# Tuning a minibinder against a sesame disease resistance protein

The binder covers a surface of strands and adjoining loops, where basic side chains border a patch of aromatic and other nonpolar ones. This surface belongs to a disease resistance protein from Sesamum, and the sequence shown may be just one of its domains. All structures and binding outcomes here come from computation, not measurement.

Target sequence: MPQLRHLTVAGRAVLPDPIVTQDSIVMQNLQTLSNIRNFRCTMDIIKRVPNLKKLRICYFGEDRSAEWSYYCLHNVVRLPKLETLFLEVEDFLSLKNITFPTSLKKLTLMYCSIPWEEITVIGSLPNLEVLKLHYNAVKGPEWSQVEGQFLRLKVLGIWKSDLVRLESRKYALS

Starting binder, 74 residues: MDEEEFRELLDEYFELEDELDDYGVVVNVSEDDESFRIVVPDDGRREVFFKKGASLEEILAAAREALEKVKAAQ

A model of the two together, with the target as the first chain:
Amino acid sequence: MPQLRHLTVAGRAVLPDPIVTQDSIVMQNLQTLSNIRNFRCTMDIIKRVPNLKKLRICYFGEDRSAEWSYYCLHNVVRLPKLETLFLEVEDFLSLKNITFPTSLKKLTLMYCSIPWEEITVIGSLPNLEVLKLHYNAVKGPEWSQVEGQFLRLKVLGIWKSDLVRLESRKYALS
Amino acid sequence: MDEEEFRELLDEYFELEDELDDYGVVVNVSEDDESFRIVVPDDGRREVFFKKGASLEEILAAAREALEKVKAAQ
């Protein structure tokens, strides 16, 4: 499948066998992996998709590991051209479990229940232009946004959230 | 509408939304008080507006049409 550019899996299924079992094959043209369930970000897989630009993954189901280390989310930073990431997590995700690449331009989070205190990890991303937070992706009634973050953000979408108050903090001048 | 059918519609909407973002088109969803939308000052982005109470099917139809129009203009 070296000519494959885009892979979207209906029904949120696991990766097809040729991708998982043919470790000698590098998919140089693959740009999109979408709607993949319980994806393990092992270096063996990462090396086979060196030009990946879009990744959409969901973590759910009885076959999901209880340990986030099993999914190797710290390796997401090793995708050097990744521009768009969509993460769906039907329970709690701490951003300590994932390292985002600086190439990232768009991030969508769904369900994750991330506390607002962790949002500064995302706010420090230098190229982020679009942030979408769906179904309490970040949870809590108040967000005190720190000035100097989200410097290139152009679109903020928050849908189905318990957020009721958004404030910006300014640095005091003395 | 059952849970699986609703989920399939959501998955399609998120794929359309992602493509529209690539063309600088923002879908403005105004369904209820549980949603916020903040668009940073204009850099050439277009918005698609919906009436309150629009169904997911109506939003999908509008998103599909917007995507076809913007692709045809390329």

The binder's first helix lies across the target's strands, and its second strand pairs with the target's backbone at L156 and I158. Every mutation is in the binder. Each mutant is compared with the parent sequence, meaning the best design up to that point.

## V40→N

Is the V40→N mutant predicted to lose or gain affinity relative to the parent sequence? It gains, and becomes the new parent.

In the loop after the second strand, asparagine keeps valine's backbone hydrogen bond and packing with target K154. Elsewhere, binder L10 picks up target M110, while binder E31 leaves target W159. A polar side chain may suit a lysine neighbour, but the contacts do not clearly explain the gain.

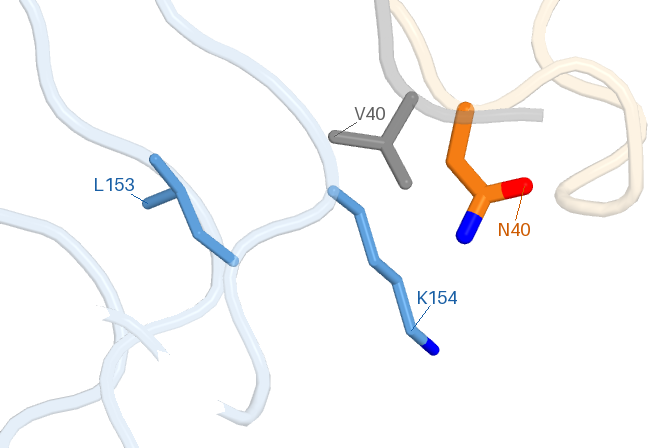
V40→N beside target L153 and K154, with the old side chain gray, the new one orange and target residues blue. Throughout, dashed lines are the polar contacts of just the one model drawn; only those that persist from model to model count as bonds in the text.

## V70→A

With V70→A, is the binder expected to become less sticky toward the target? No, it is about equally sticky, and the parent stays.

Position 70 is in the second helix, where neither side chain makes lasting contact with the target. Binder L10 loses its contact with target W159 at no evident cost.

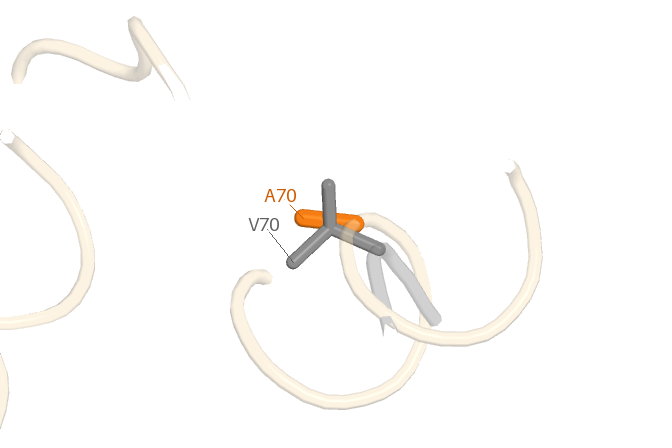
V70→A, with no target residue near enough to draw.

## Y13→R and E15→Y

Is the Y13→R, E15→Y mutant predicted to strengthen or weaken binding? It is predicted to weaken it, so both mutations are dropped.

Both sit in the first helix. Arginine still rests against target W159, as Y13 does. Tyrosine at 15, however, only grazes target T8, giving up glutamate's salt bridge to target R56 and hydrogen bond to target S34. Losing that charge pair is a plausible cause, though Y13→R may contribute.

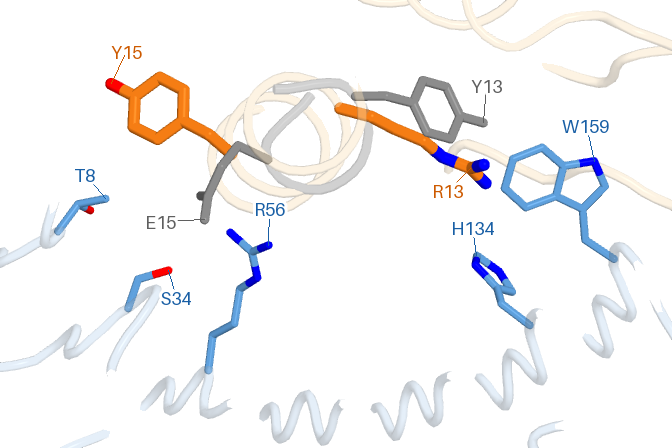
E15→Y and Y13→R with target T8, S34, R56, H134 and W159.

## E15→D

Would E15→D be a step backward in predicted binding? No, it is more like standing still, and E15 remains.

The shorter acid keeps the salt bridge to target R56 but loses the hydrogen bond to target S34. This suggests that charge matters more here than that hydrogen bond.

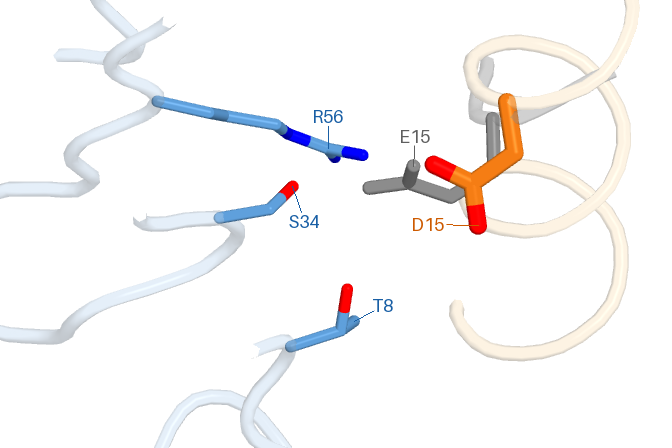
E15→D with target T8, S34 and R56.

## F36→W, I38→L and V39→E

How does the F36→W, I38→L, V39→E mutant rank in computed binding? It falls below the parent sequence and is set aside.

All three lie in the second strand. Tryptophan keeps phenylalanine's contacts and adds target L166. Leucine retains the backbone bond to target L156 but loses isoleucine's packing there, and glutamate loses valine's faint touch on target K154. Flanking backbone bonds to target S161 and K154 also disappear, so looser strand pairing may be responsible.

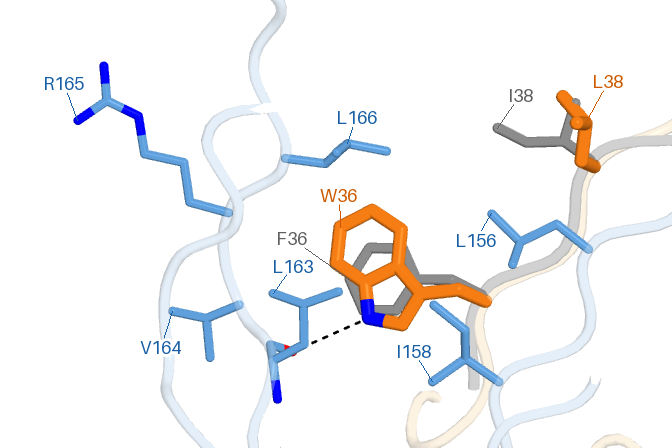
F36→W and I38→L with target L156, I158 and L163 through L166.

## E17→T, V29→Y and D43→E

Do E17→T, V29→Y and D43→E reduce predicted binding? Yes, they reduce it, and none is kept.

In the first helix, short, neutral threonine cannot replace glutamate's salt bridge to target K132. In the loops, tyrosine meets target W159 as valine does, while E43 loses aspartate's contact with target K154. The binder also shifts position, which makes the cost hard to assign.

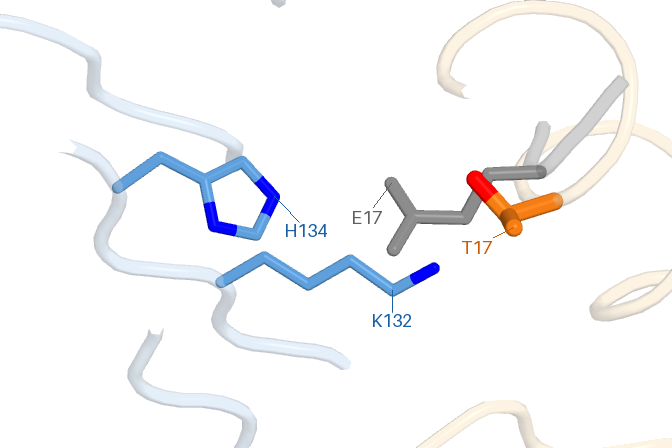
E17→T with target K132 and H134.

## D11→E, Y13→I and F36→T

Does the D11→E, Y13→I, F36→T mutant lose or gain predicted affinity? It loses a great deal and is discarded.

In the parent, D11 bonds with target R56 and N35, Y13 leans on target W159, and F36 lies against target I158, L163 and V164. The mutant cannot be placed reliably on the target, so its contacts are unknown. Removing two aromatic rings while lengthening the acid may disturb both helix and strand.

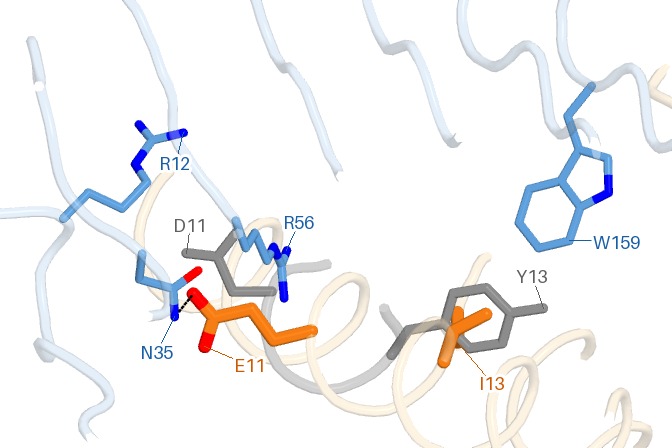
D11→E and Y13→I with target R12, N35, R56 and W159.

## N40→F and R45→Q

With N40→F and R45→Q, does the modelled binder become less sticky? Yes, it does, so the parent stands.

Both loop positions let go: N40's backbone bond and packing with target K154 vanish, as does R45's contact with target V155. The binder shifts, and contacts with target W159, K160 and S161 are lost too. This loop may help hold the neighbouring strand in place.

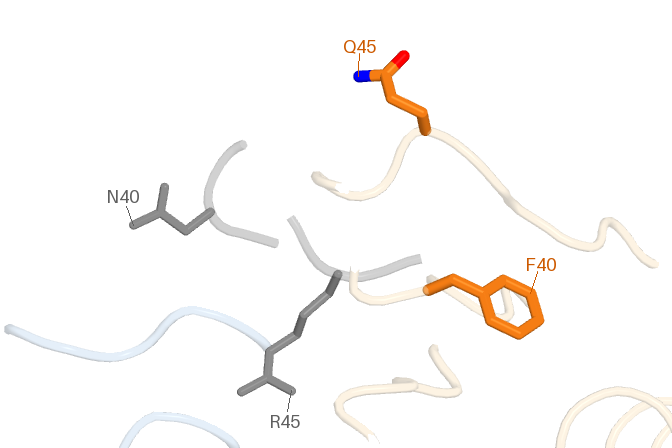
R45→Q and N40→F, with the old binder overlaid on the new pose and no target residue near enough to draw.

## E34→S and R37→V

Is the E34→S, R37→V mutant predicted to strengthen or weaken binding? It is predicted to strengthen it, and both mutations carry forward.

Just before the second strand, serine keeps glutamate's backbone bonds to target K160 and S161. Within the strand, valine brushes target L156, as arginine does, and also G157. Such similar contacts explain little. Valine's preference for strands, or one less positive charge near a basic surface, could help, but neither mutation is tested alone.

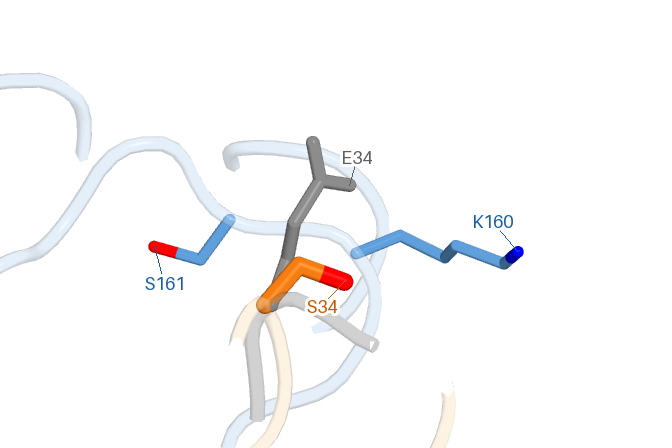
E34→S with target K160 and S161.

## S35→N

Would S35→N be a step backward in modelled binding? No, nor a step forward, and serine stays.

At the start of the second strand, asparagine keeps serine's packing on target W159 and adds hydrogen bonds to that residue and the target's K160 backbone. New hydrogen bonds need not pay off, perhaps because they replace bonds to water.

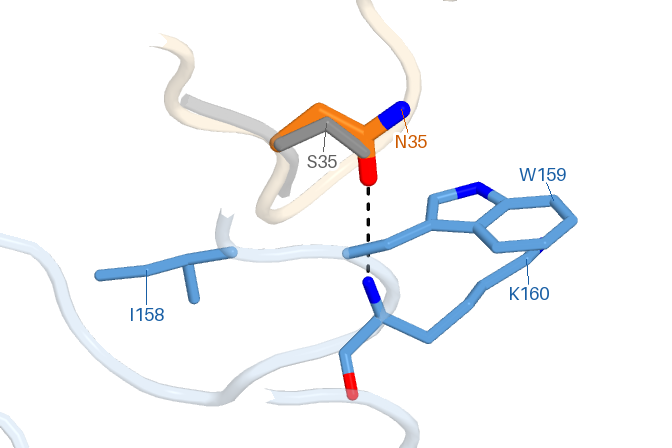
S35→N with target I158, W159 and K160.

## F14→Y and D43→E

Where does the F14→Y, D43→E mutant rank in predicted binding? It ranks below the parent sequence, which is retained.

Binder F14 sits in the first helix amid target R56, F86, M110, H134 and W159. Tyrosine gains a hydrogen bond to target H134 but leaves W159, and its hydroxyl may be awkward in this largely nonpolar patch. E43 loses aspartate's salt bridge to target K154, and the binder shifts, as in the earlier D43→E mutant. Either mutation could be responsible.

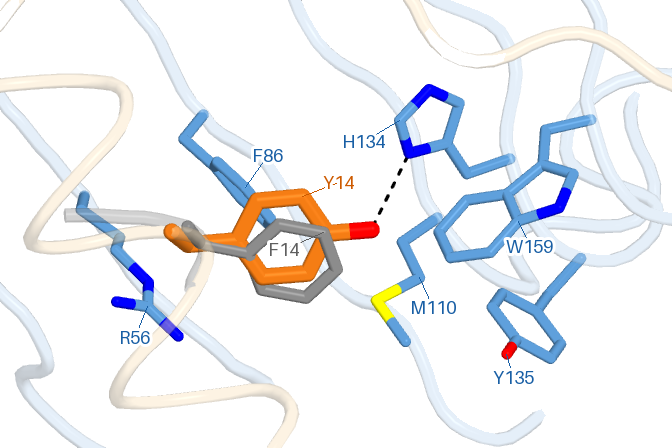
F14→Y with target R56, F86, M110, H134, Y135 and W159.

## R7→L, F14→Y and I38→L

Do R7→L, F14→Y and I38→L reduce computed binding? Yes, and all three are left behind.

Early in the first helix, leucine removes R7's proximity to the like charges of target R12 and R56, but also its salt bridge to target E88. Y14 again bonds to target H134, this time losing both R56 and W159. L38 loses isoleucine's packing and backbone bond with target L156. F14→Y and I38→L each recur in weaker mutants, though never alone.

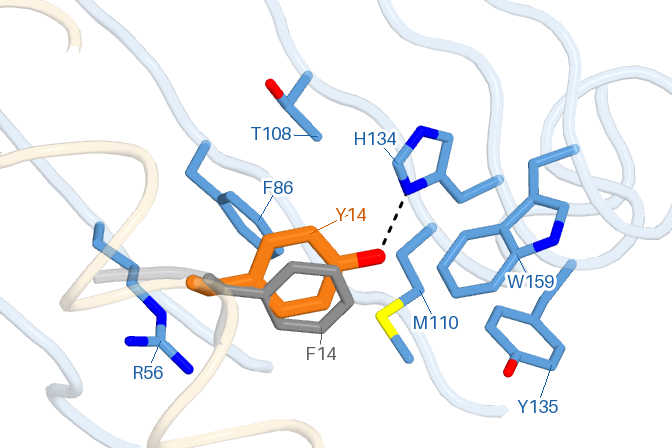
F14→Y with target R56, F86, T108, M110, H134, Y135 and W159.

## D11→I, V29→L and V37→S

Is the D11→I, V29→L, V37→S mutant expected to lose or gain affinity? It loses heavily and goes no further.

Isoleucine lies against target R12, with no way to replace aspartate's salt bridge to target R56 or hydrogen bond to target N35. L29 keeps valine's contact with target W159, and S37, like valine, only skims target L156. Removing an acid from between arginines seems the likeliest cause, although serine could also weaken the strand.

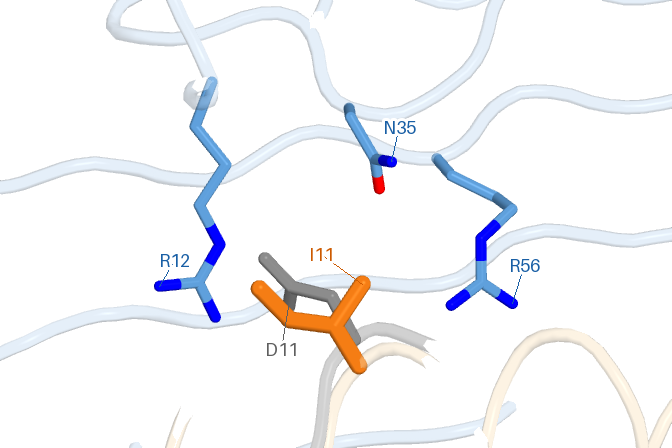
D11→I with target R12, N35 and R56.

## F14→L, V29→Q and F36→Y

With F14→L, V29→Q and F36→Y, is the binder predicted to become less sticky? No, it becomes stickier, and this mutant is the new parent.

Leucine keeps target R56, F86 and M110 but releases H134 and W159, and binder E17 now hydrogen-bonds to target H134. Glutamine takes over valine's place against target W159. Tyrosine preserves phenylalanine's contacts and adds a hydrogen bond to the target's L163 backbone.

The credit cannot be divided. Still, position 14 apparently needs no ring, and its lost W159 contact is unlikely to explain the F14→Y results by itself.

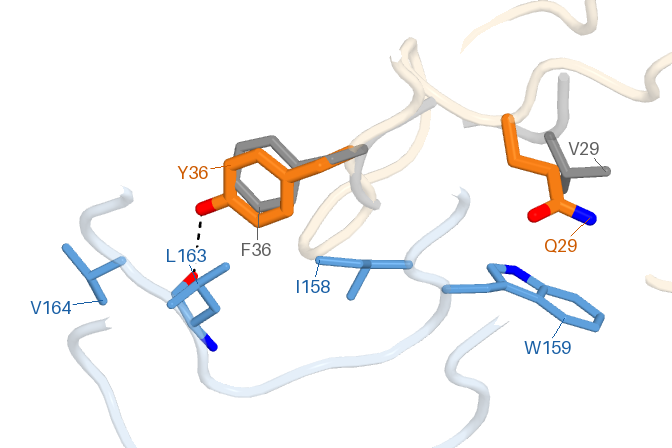
F36→Y and V29→Q with target I158, W159, L163 and V164.

## F6→M and D11→E

Is the F6→M, D11→E mutant predicted to strengthen or weaken binding? It is predicted to weaken it sharply, so the parent stays.

Near the start of the first helix, methionine loses phenylalanine's light touch on target Y135. E11 keeps the salt bridge to target R56 and adds one to R12, but approaches the target's acidic E88. Meanwhile, binder E15 loses its bonds to target R56 and S34. The longer acid may upset this network of charges, though F6→M cannot be ruled out.

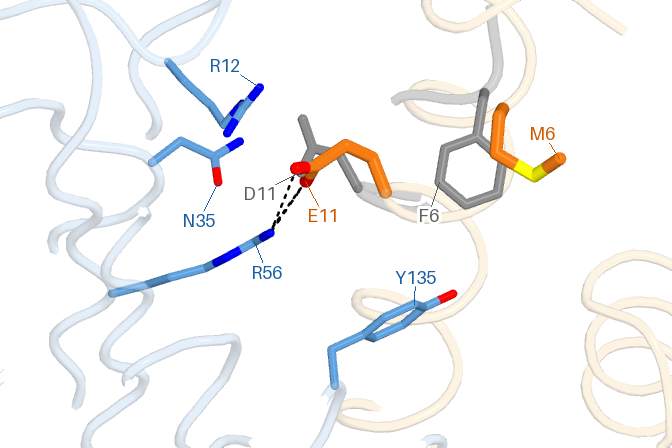
D11→E and F6→M with target R12, N35, R56 and Y135.

## Q29→L

Would Q29→L be a step backward in expected binding? No, it makes little difference, and Q29 remains.

Both side chains rest on target W159, so this loop position seems to accept polar and nonpolar residues alike. That also makes leucine an unlikely cause of the large drop in the D11→I, V29→L, V37→S mutant.

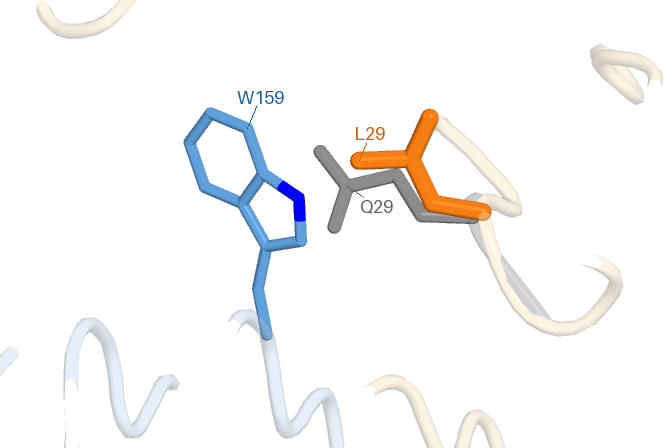
Q29→L with target W159.

## R7→Q and L10→V

How does the R7→Q, L10→V mutant rank in modelled binding? It ranks far below the parent sequence and is not kept.

Glutamine hydrogen-bonds to target R12 but forfeits arginine's salt bridge to target E88, and binder D11 now lies close to that acid. Valine, shorter than leucine, keeps target M110 but loses Y135 and W159. Poorer charge balance and thinner packing along the first helix may both contribute.

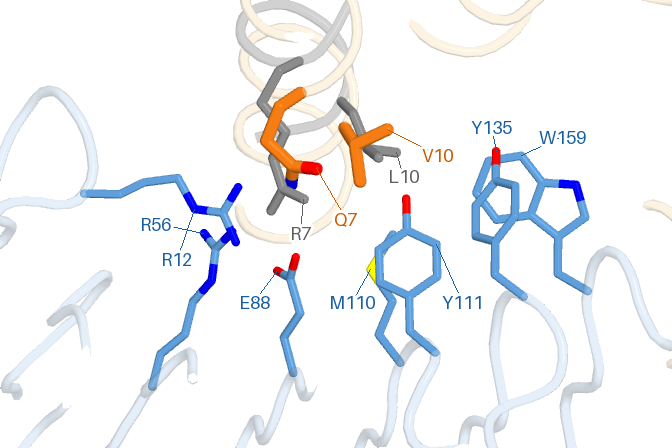
R7→Q and L10→V with target R12, R56, E88, M110, Y111, Y135 and W159.

## S35→N and Y36→W

Do S35→N and Y36→W reduce predicted binding? No, binding holds about level, and the parent is unchanged.

Asparagine again adds a hydrogen bond to the target's K160 backbone. Tryptophan keeps tyrosine's contacts, including the bond to the target's L163 backbone, and spreads onto target V164, R165 and L166. The larger ring brings no evident benefit, but its acceptance here points toward I38→L or V39→E as the trouble in the earlier F36→W mutant.

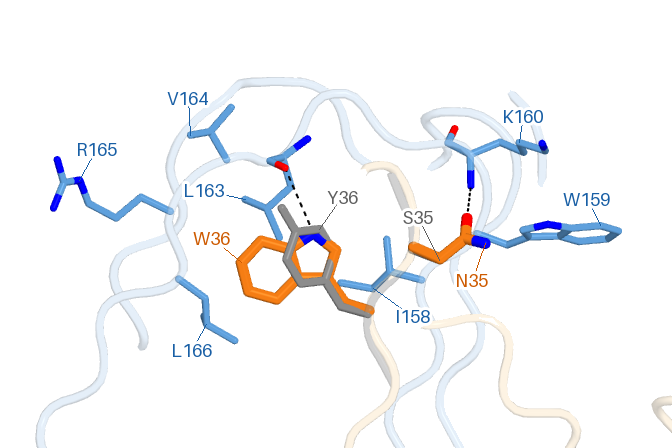
Y36→W and S35→N with target I158, W159, K160 and L163 through L166.

## The final design and what the target favors

The best design carries F14→L, V29→Q, E34→S, F36→Y, R37→V and V40→N. It has a confidently modelled interface and is predicted to bind far better than the starting binder.

Final sequence: MDEEEFRELLDEYLELEDELDDYGVVVNQSEDDSSYVIVNPDDGRREVFFKKGASLEEILAAAREALEKVKAAQ

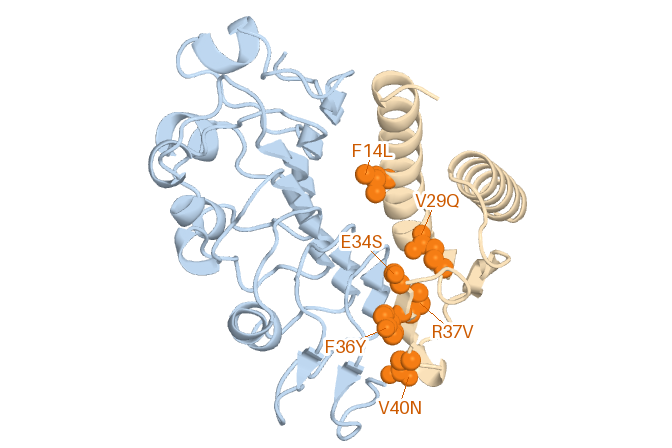
The whole final complex, with the target pale blue, the binder pale orange and side chains that differ from the start as orange spheres.

The predictions favor an acidic first helix facing the target's basic residues. Binder D11 and an acid at 15 pair with target R56, and every mutant replacing D11 fares far worse, though each carries other mutations. Binder E17, D18, D21 and D22 meet target K54, K106 and K132, with the last three acids untested. Binder R7 supplies a positive partner for target E88.

Among these charges, the predictions favor leucines at binder positions 10 and 14 over the patch around target M110, with binder Y13 against target W159. Along the target's K154 to S161 stretch, they favor intact backbone pairing, an aromatic residue at binder position 36, isoleucine at 38 and asparagine at 40. Binder S34 and V37 help as a pair, while positions 29, 35 and 70 show some tolerance.

Judging from combined mutations, the changes to avoid are removing the helix's salt bridges, lengthening D11 or D43, shrinking L10 or the ring at 36, and placing tyrosine at 14, leucine at 38 or phenylalanine at 40. Extra contacts alone do not reliably improve predicted binding.